Engineer: The residue that catches my eye on this target is a loop glutamate, because in the starting model two VH arginines reach it at once. The target is a DUF2188 domain-containing protein from Methylobacterium, and the binder is an antibody Fv. Here are the sequences, numbered straight along each chain.

Target: MWILQWGDSTNRAGGQWNHEEHESSEKALAAAKTKLQMGLFAHAIHSPAGVQWMTGDEITNAVEQDEAVPTP

Starting design: VH: QVQLQQSGPEDVKPGASVKISCKASGYETFTKLNKWNWVKQSPGKGLEWLAHIEYDGDATYNPSLKSRATLTVDKSSSTVYLELRSLTSEDSSVYYCARLRELNFIKRMDYWGQGTTVTVSS VL: DIVMTQTPSSLPVSLGDQASISCRSSQSLLDDFGDNALEWYLQKPGQSPKLLIYKASSRASGVPDRFSGSGSGTDFTLKISRVEAEDLGIYYCFQNLETPYTFGAGTKLELK

What surrounds that glutamate?

Analyst: It is E67, bridged by R99 and R101 of CDR-H3. Nearby on a target helix, E64 pairs with R108. Between these charges lies a greasy patch, L36, T60 and V63, covered by VH L103, while VH N104 hydrogen-bonds to T60 and to the backbone of A42 and G56. On the VL side, F33 and D35 meet R12, and K55 pairs with D57. Bear in mind that the structures and the binding verdicts alike are computed; nobody has measured any of this.

Engineer: Start with VH R to K at position 108, in CDR-H3. Is predicted binding enhanced?

Analyst: No, it is essentially unaltered in the predictions, so the baseline stays. R108 packs on E64 and forms a salt bridge with it; K108 hydrogen-bonds to N61 instead. The pose also shifts: R99 and R101 lose their bridges to E67, while VH F30 gains packing on L36, Q37 and V63. Those gains may offset the losses.

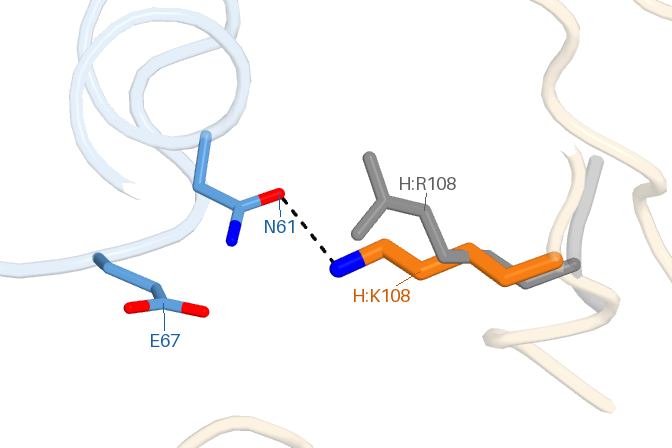
VH R108K with target residues N61 and E67 in blue, the old side chain in gray and the new one in orange, the old binder laid onto the new pose. In every panel, a dashed line is a polar contact in that particular model; only those that persist from model to model count as bonds in the text.

Engineer: Now a design with four substitutions: VH R to H at positions 99 and 108, VL F to Q at 33, and VL Y to R at 54. Better or worse than the baseline?

Analyst: Far worse, by prediction, and the baseline stays. The old residues bridge E67 and E64, pack on R12 and A13, and hydrogen-bond to N61. The model finds no reliable placement for the variant, so there are no new contacts to read. Histidine carries much less positive charge than arginine at neutral pH, which may hurt beside two glutamates, but the four changes can't be separated.

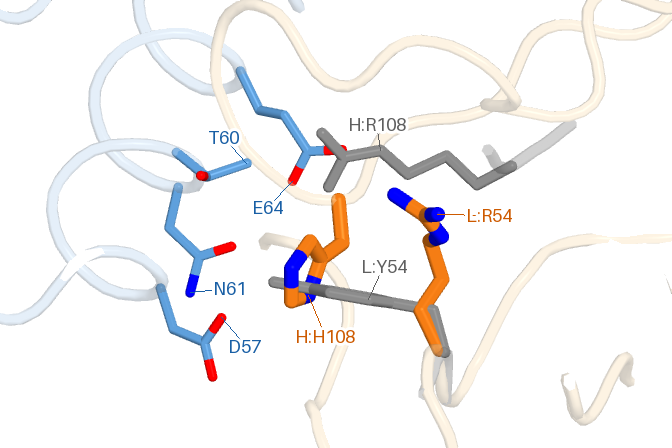
VH R108H and VL Y54R near target residues D57, T60, N61 and E64, with the variant laid onto the earlier design's pose.

Engineer: Would VH N to I at position 104, in the middle of CDR-H3, disrupt binding?

Analyst: Yes, the predicted loss is large, and the substitution is dropped. N104 packs on L36 and F41, and its side chain hydrogen-bonds to T60 and to the backbone of A42 and G56. Isoleucine's side chain cannot hydrogen-bond, which probably explains the loss. The variant's own pose is too uncertain to show what replaces those contacts.

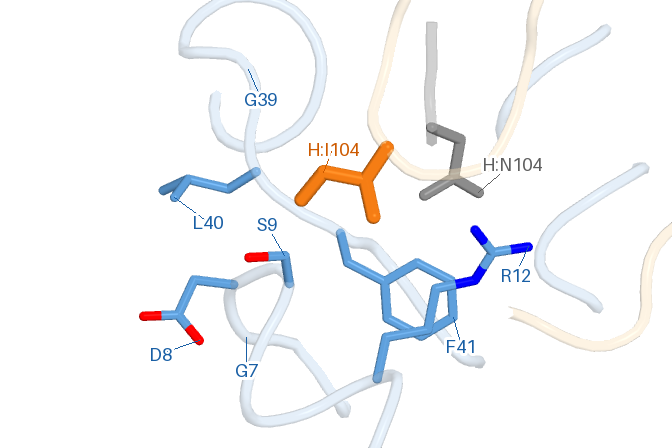
VH N104I near target residues R12, L40 and F41, with the variant laid onto the earlier design's pose.

Engineer: Next door, VH L to Q at position 103. Tighter, looser or the same?

Analyst: Looser, and by a wide margin in the model, so leucine stays. L103 packs on L36, T60 and V63. Glutamine is polar and likely a poor match for that mostly greasy patch. Again, the model cannot settle on a pose for the variant.

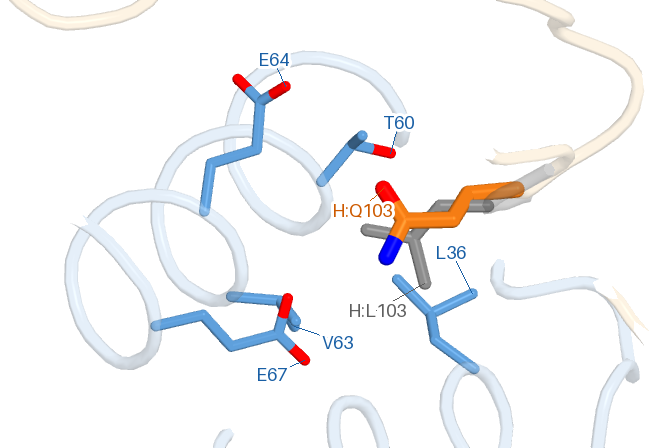
VH L103Q near target residues L36, T60, V63 and E64, with the variant laid onto the earlier design's pose.

Engineer: True or false: VH R to Y at position 99 strengthens binding.

Analyst: False; predicted binding gets weaker, and the baseline keeps its arginine. R99 forms a salt bridge with E67. Tyrosine has no positive charge to offer that glutamate, a likely reason for the drop, though the new side chain's position is not dependable.

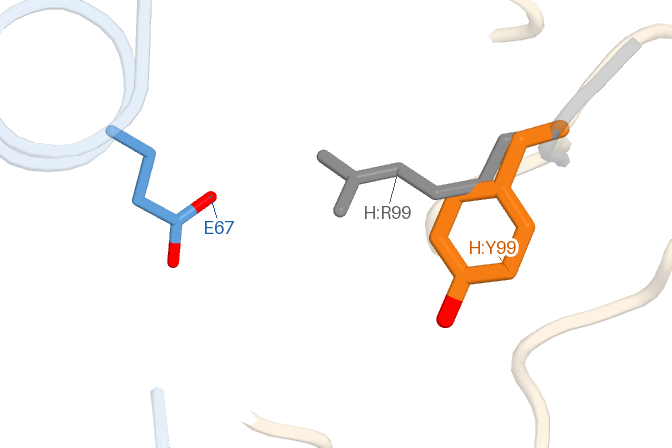
VH R99Y near target residue E67, with the variant laid onto the earlier design's pose.

Engineer: Over to VL, with S to G at position 58 in CDR-L2. Is that the better binder?

Analyst: No, it is predicted comparable, and the baseline is unchanged. S58 hydrogen-bonds to D57, and glycine, with no side chain, makes no lasting contact there. VL K55 still pairs with D57, which may be why the serine is dispensable.

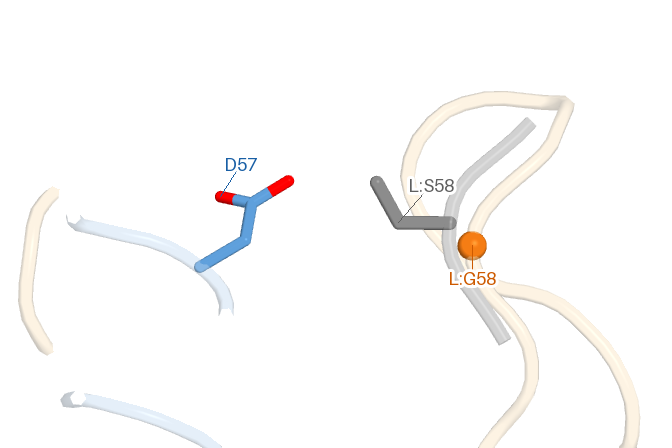
VL S58G near target residue D57.

Engineer: Another combined design: VH L to W at 103 and Y to M at 111, with VL F to Y at 33 and S to K at 61. Is binding enhanced?

Analyst: No, the model calls it essentially level, so none of the four is kept. W103 still covers L36, T60 and V63, and adds packing and a hydrogen bond to E64. Y33 stays on R12 but leaves A13. M111 loses its predecessor's light touch on E67 and A68, and K61 merely grazes Q65. The pose shifts too, and R99 loses its bridge to E67. Tryptophan is large and greasy enough for the patch, but its own effect is hidden in the group.

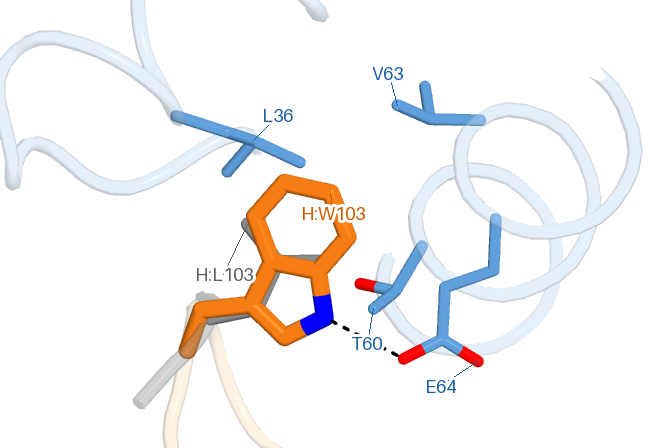
VH L103W near target residues L36, T60, V63 and E64.

Engineer: VL Y to F at position 54, a framework residue: better or worse than the baseline?

Analyst: Neither; the two are predicted about equal, and tyrosine stays. Y54 hydrogen-bonds to N61. Phenylalanine lacks the hydroxyl, but its ring packs on N61 and D57, which plausibly makes up for the lost bond.

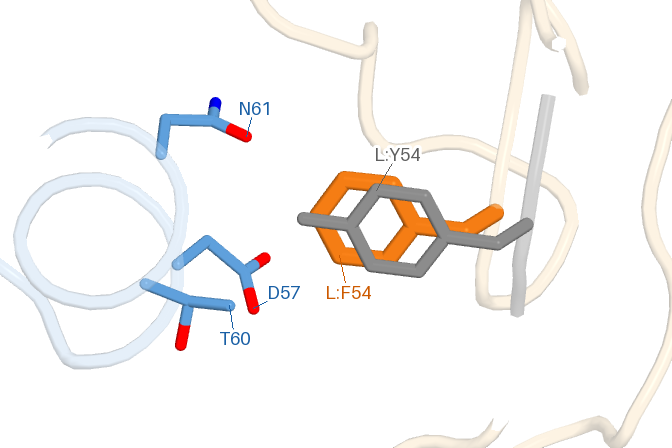
VL Y54F near target residues D57, T60 and N61.

Engineer: And VL Y to Q at the same position 54? Does that disrupt binding?

Analyst: No, predicted binding looks undisturbed, and the baseline still stands. Q54 only brushes N61. Elsewhere, VH N104 trades F41 for A42, and VH F105 trades S9 for W17. With the ring gone and the result level, this position looks like a minor contributor.

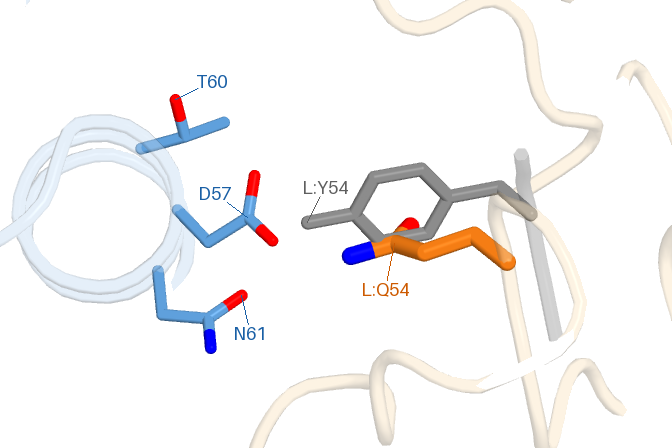
VL Y54Q near target residues D57, T60 and N61.

Engineer: VH Y to P at position 111, near the end of CDR-H3. Tighter, looser or the same?

Analyst: Tighter, according to the model, and P111 joins the baseline. Y111 lightly touches E67 and A68; proline makes no steady contact. The pose shifts: F30 now packs on L36, Q37 and V63, while R99 loses its bridge to E67. Contacts alone don't explain the gain, since R108K brings the same F30 packing without an improvement.

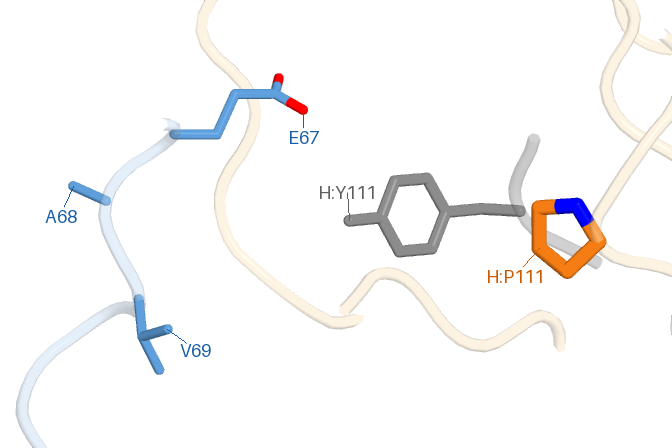
VH Y111P near target residues E67, A68 and V69.

Engineer: On that baseline, four VH substitutions: Y to D at 27, L to Y at 103, N to I at 104 and I to Y at 106. True or false: together they strengthen binding.

Analyst: False; predicted binding falls sharply, and all four are dropped. Y27 packs on P70, L103 on L36, T60 and E64, and I106 on D57 and T60, while N104 holds its hydrogen bonds. No trustworthy pose emerges for the variant. N104I is already very costly alone, so it may account for much of this, and the other three remain unjudged.

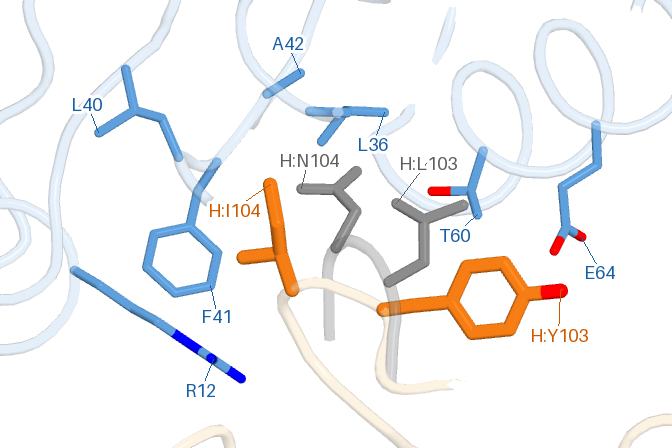
VH L103Y and N104I near target residues L36, F41, A42, T60 and E64, with the variant laid onto the earlier design's pose.

Engineer: Next, VH T to I at 29, F to Y at 105 and I to V at 106, plus VL F to Y at 33. Is this the better binder?

Analyst: No, it is predicted comparable, so the baseline holds. I29 keeps its backbone hydrogen bond to E67 and adds packing on K33, Q37 and E67. Y105 gives up F41 but hydrogen-bonds to H43 and packs on R12, W17, H43 and G56. Y33 stays on R12. The smaller V106 keeps T60 but loses D57, which might cancel some of the gains.

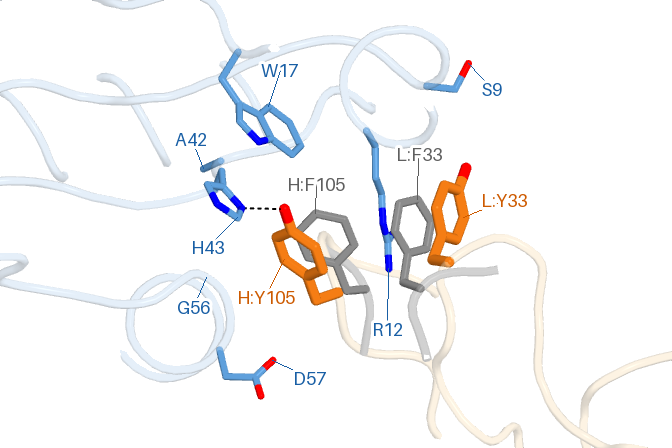
VH F105Y and VL F33Y near target residues R12, W17, H43 and G56.

Engineer: Keep I106 this time: VH T to I at 29, N to D at 34 and F to Y at 105, plus VL F to Y at 33. Is binding enhanced?

Analyst: Yes, it is predicted to improve, and all four enter the baseline. I29, Y105 and Y33 make the same contacts as in the previous design. Position 34 has no steady target contact as either residue. The two designs differ both in N34D and in keeping I106, so the contacts can't say which one matters.

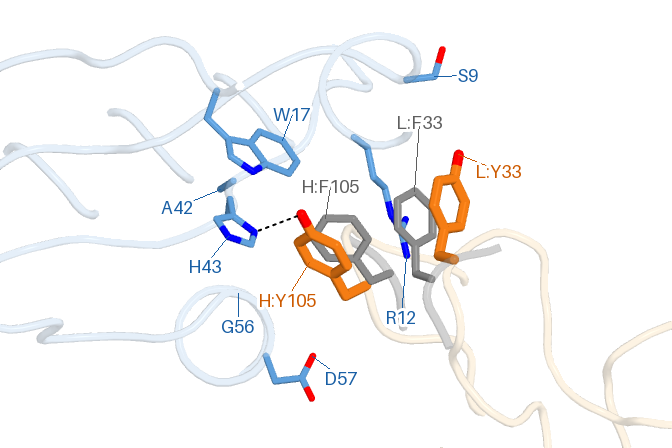
VH F105Y and VL F33Y near target residues R12, W17, H43 and G56.

Engineer: From there, VH E to Q at 102 and I to V at 106, with VL D to S at 32 and A to V at 37. Better or worse?

Analyst: Worse in the predictions, and the baseline stays. V106 again loses D57, while the other three positions have no steady contact before or after. The pose shifts, with E28 now pairing with K33 and R99 with E64, yet Y27 leaves V69. The smaller valine may cost something, but the group doesn't isolate it.

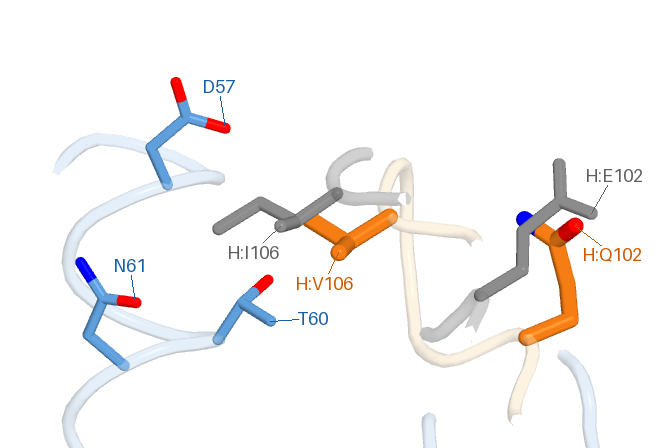
VH E102Q and I106V near target residues D57, T60 and N61.

Engineer: Would VH R to H at position 101 disrupt binding?

Analyst: Yes, it is predicted to weaken it, so R101 stays. In this baseline R101 bridges both E64 and E67; H101 keeps only a hydrogen bond to E64. Histidine's weaker positive charge probably serves the acidic pair less well. Y27 also leaves V69, and I106 leaves D57.

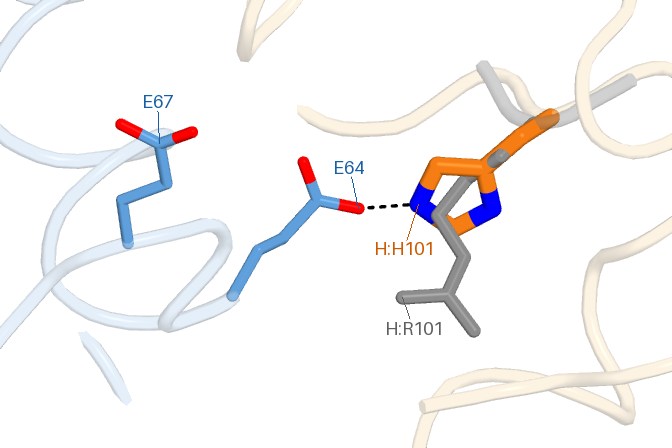
VH R101H near target residues E64 and E67.

Engineer: Four together: VH E to S at 28, D to N at 34 and N to S at 104, with VL Y to D at 33. Tighter, looser or the same?

Analyst: Much looser, by prediction, and none is kept. E28 sits close to E67 despite the like charge, Y33 packs on R12, and N104 holds its hydrogen bonds to T60, A42 and G56. The variant has no pose worth reading. Serine is polar but shorter than asparagine, so it may not reach the same partners, though four changes share the blame.

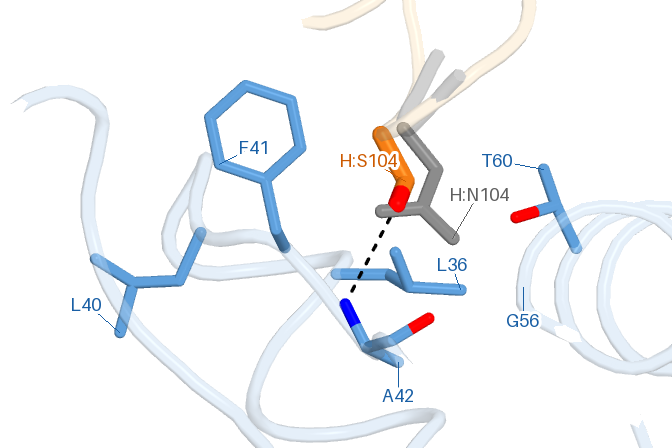
VH N104S near target residues L36, A42, G56 and T60.

Engineer: Back to 101, with VH R to P. True or false: it strengthens binding.

Analyst: False; the predicted loss is large, and the baseline is unchanged. P101 packs on E64 but has no charge to bridge either glutamate, the likeliest reason. The pose shifts, and Y27 and E28 lose their contacts with V69 and E67. A new hydrogen bond from VL S61 to E67 doesn't rescue it.

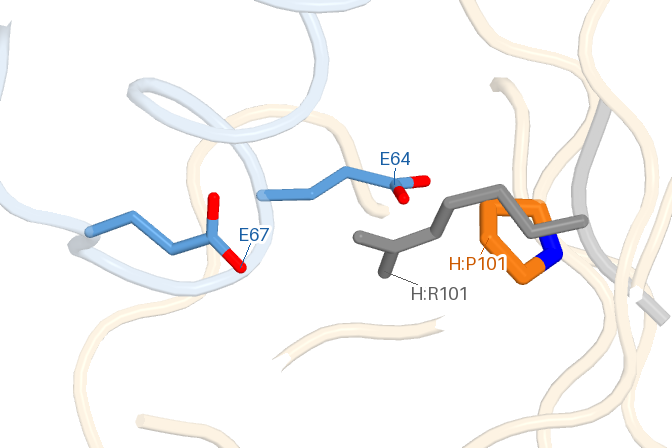
VH R101P near target residues E64 and E67.

Engineer: So which design comes out on top?

Analyst: The one carrying VH T29I, N34D, F105Y and Y111P with VL F33Y. It is predicted far better than the start, with moderate confidence in its interface.

Best design: VH: QVQLQQSGPEDVKPGASVKISCKASGYEIFTKLDKWNWVKQSPGKGLEWLAHIEYDGDATYNPSLKSRATLTVDKSSSTVYLELRSLTSEDSSVYYCARLRELNYIKRMDPWGQGTTVTVSS VL: DIVMTQTPSSLPVSLGDQASISCRSSQSLLDDYGDNALEWYLQKPGQSPKLLIYKASSRASGVPDRFSGSGSGTDFTLKISRVEAEDLGIYYCFQNLETPYTFGAGTKLELK

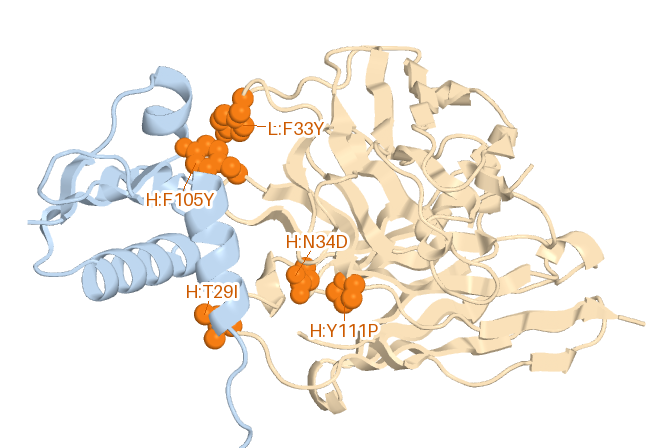
The whole final complex, with the target in pale blue, the binder in pale orange and the side chains that differ from the start as orange spheres.

Engineer: What does this target want from a binder?

Analyst: The predictions favor a VH-led interface centered on CDR-H3. Position 101 wants arginine, whose charge can serve both E64 and E67; histidine and proline both fall short. Position 104 wants asparagine, polar and long enough for T60 and the backbone of A42 and G56. Isoleucine fails there alone, and serine fails only in a group. Position 103 wants a large greasy side chain over L36 and T60: leucine works, tryptophan is tolerated in a group, and glutamine fails.

Around that core, a positive charge at 108 suits E64 or N61, with lysine about as good as arginine. At 99, arginine beats tyrosine in the starting design, but its bridge to E67 is absent from the best one. Isoleucine at 29, tyrosine at 105 and proline at 111 belong to the best design, though only the proline is tested alone. Keeping isoleucine at 106 looks prudent, not proven.

On VL, an aromatic at 33 and an aspartate at 35 suit R12, and K55 suits D57. Positions 54 and 58 tolerate change. What to avoid is stripping positive charge from 101, putting a polar side chain at 103, or losing the amide at 104. E28, close to E67 with the same charge, remains an open question, because it is changed only alongside N104.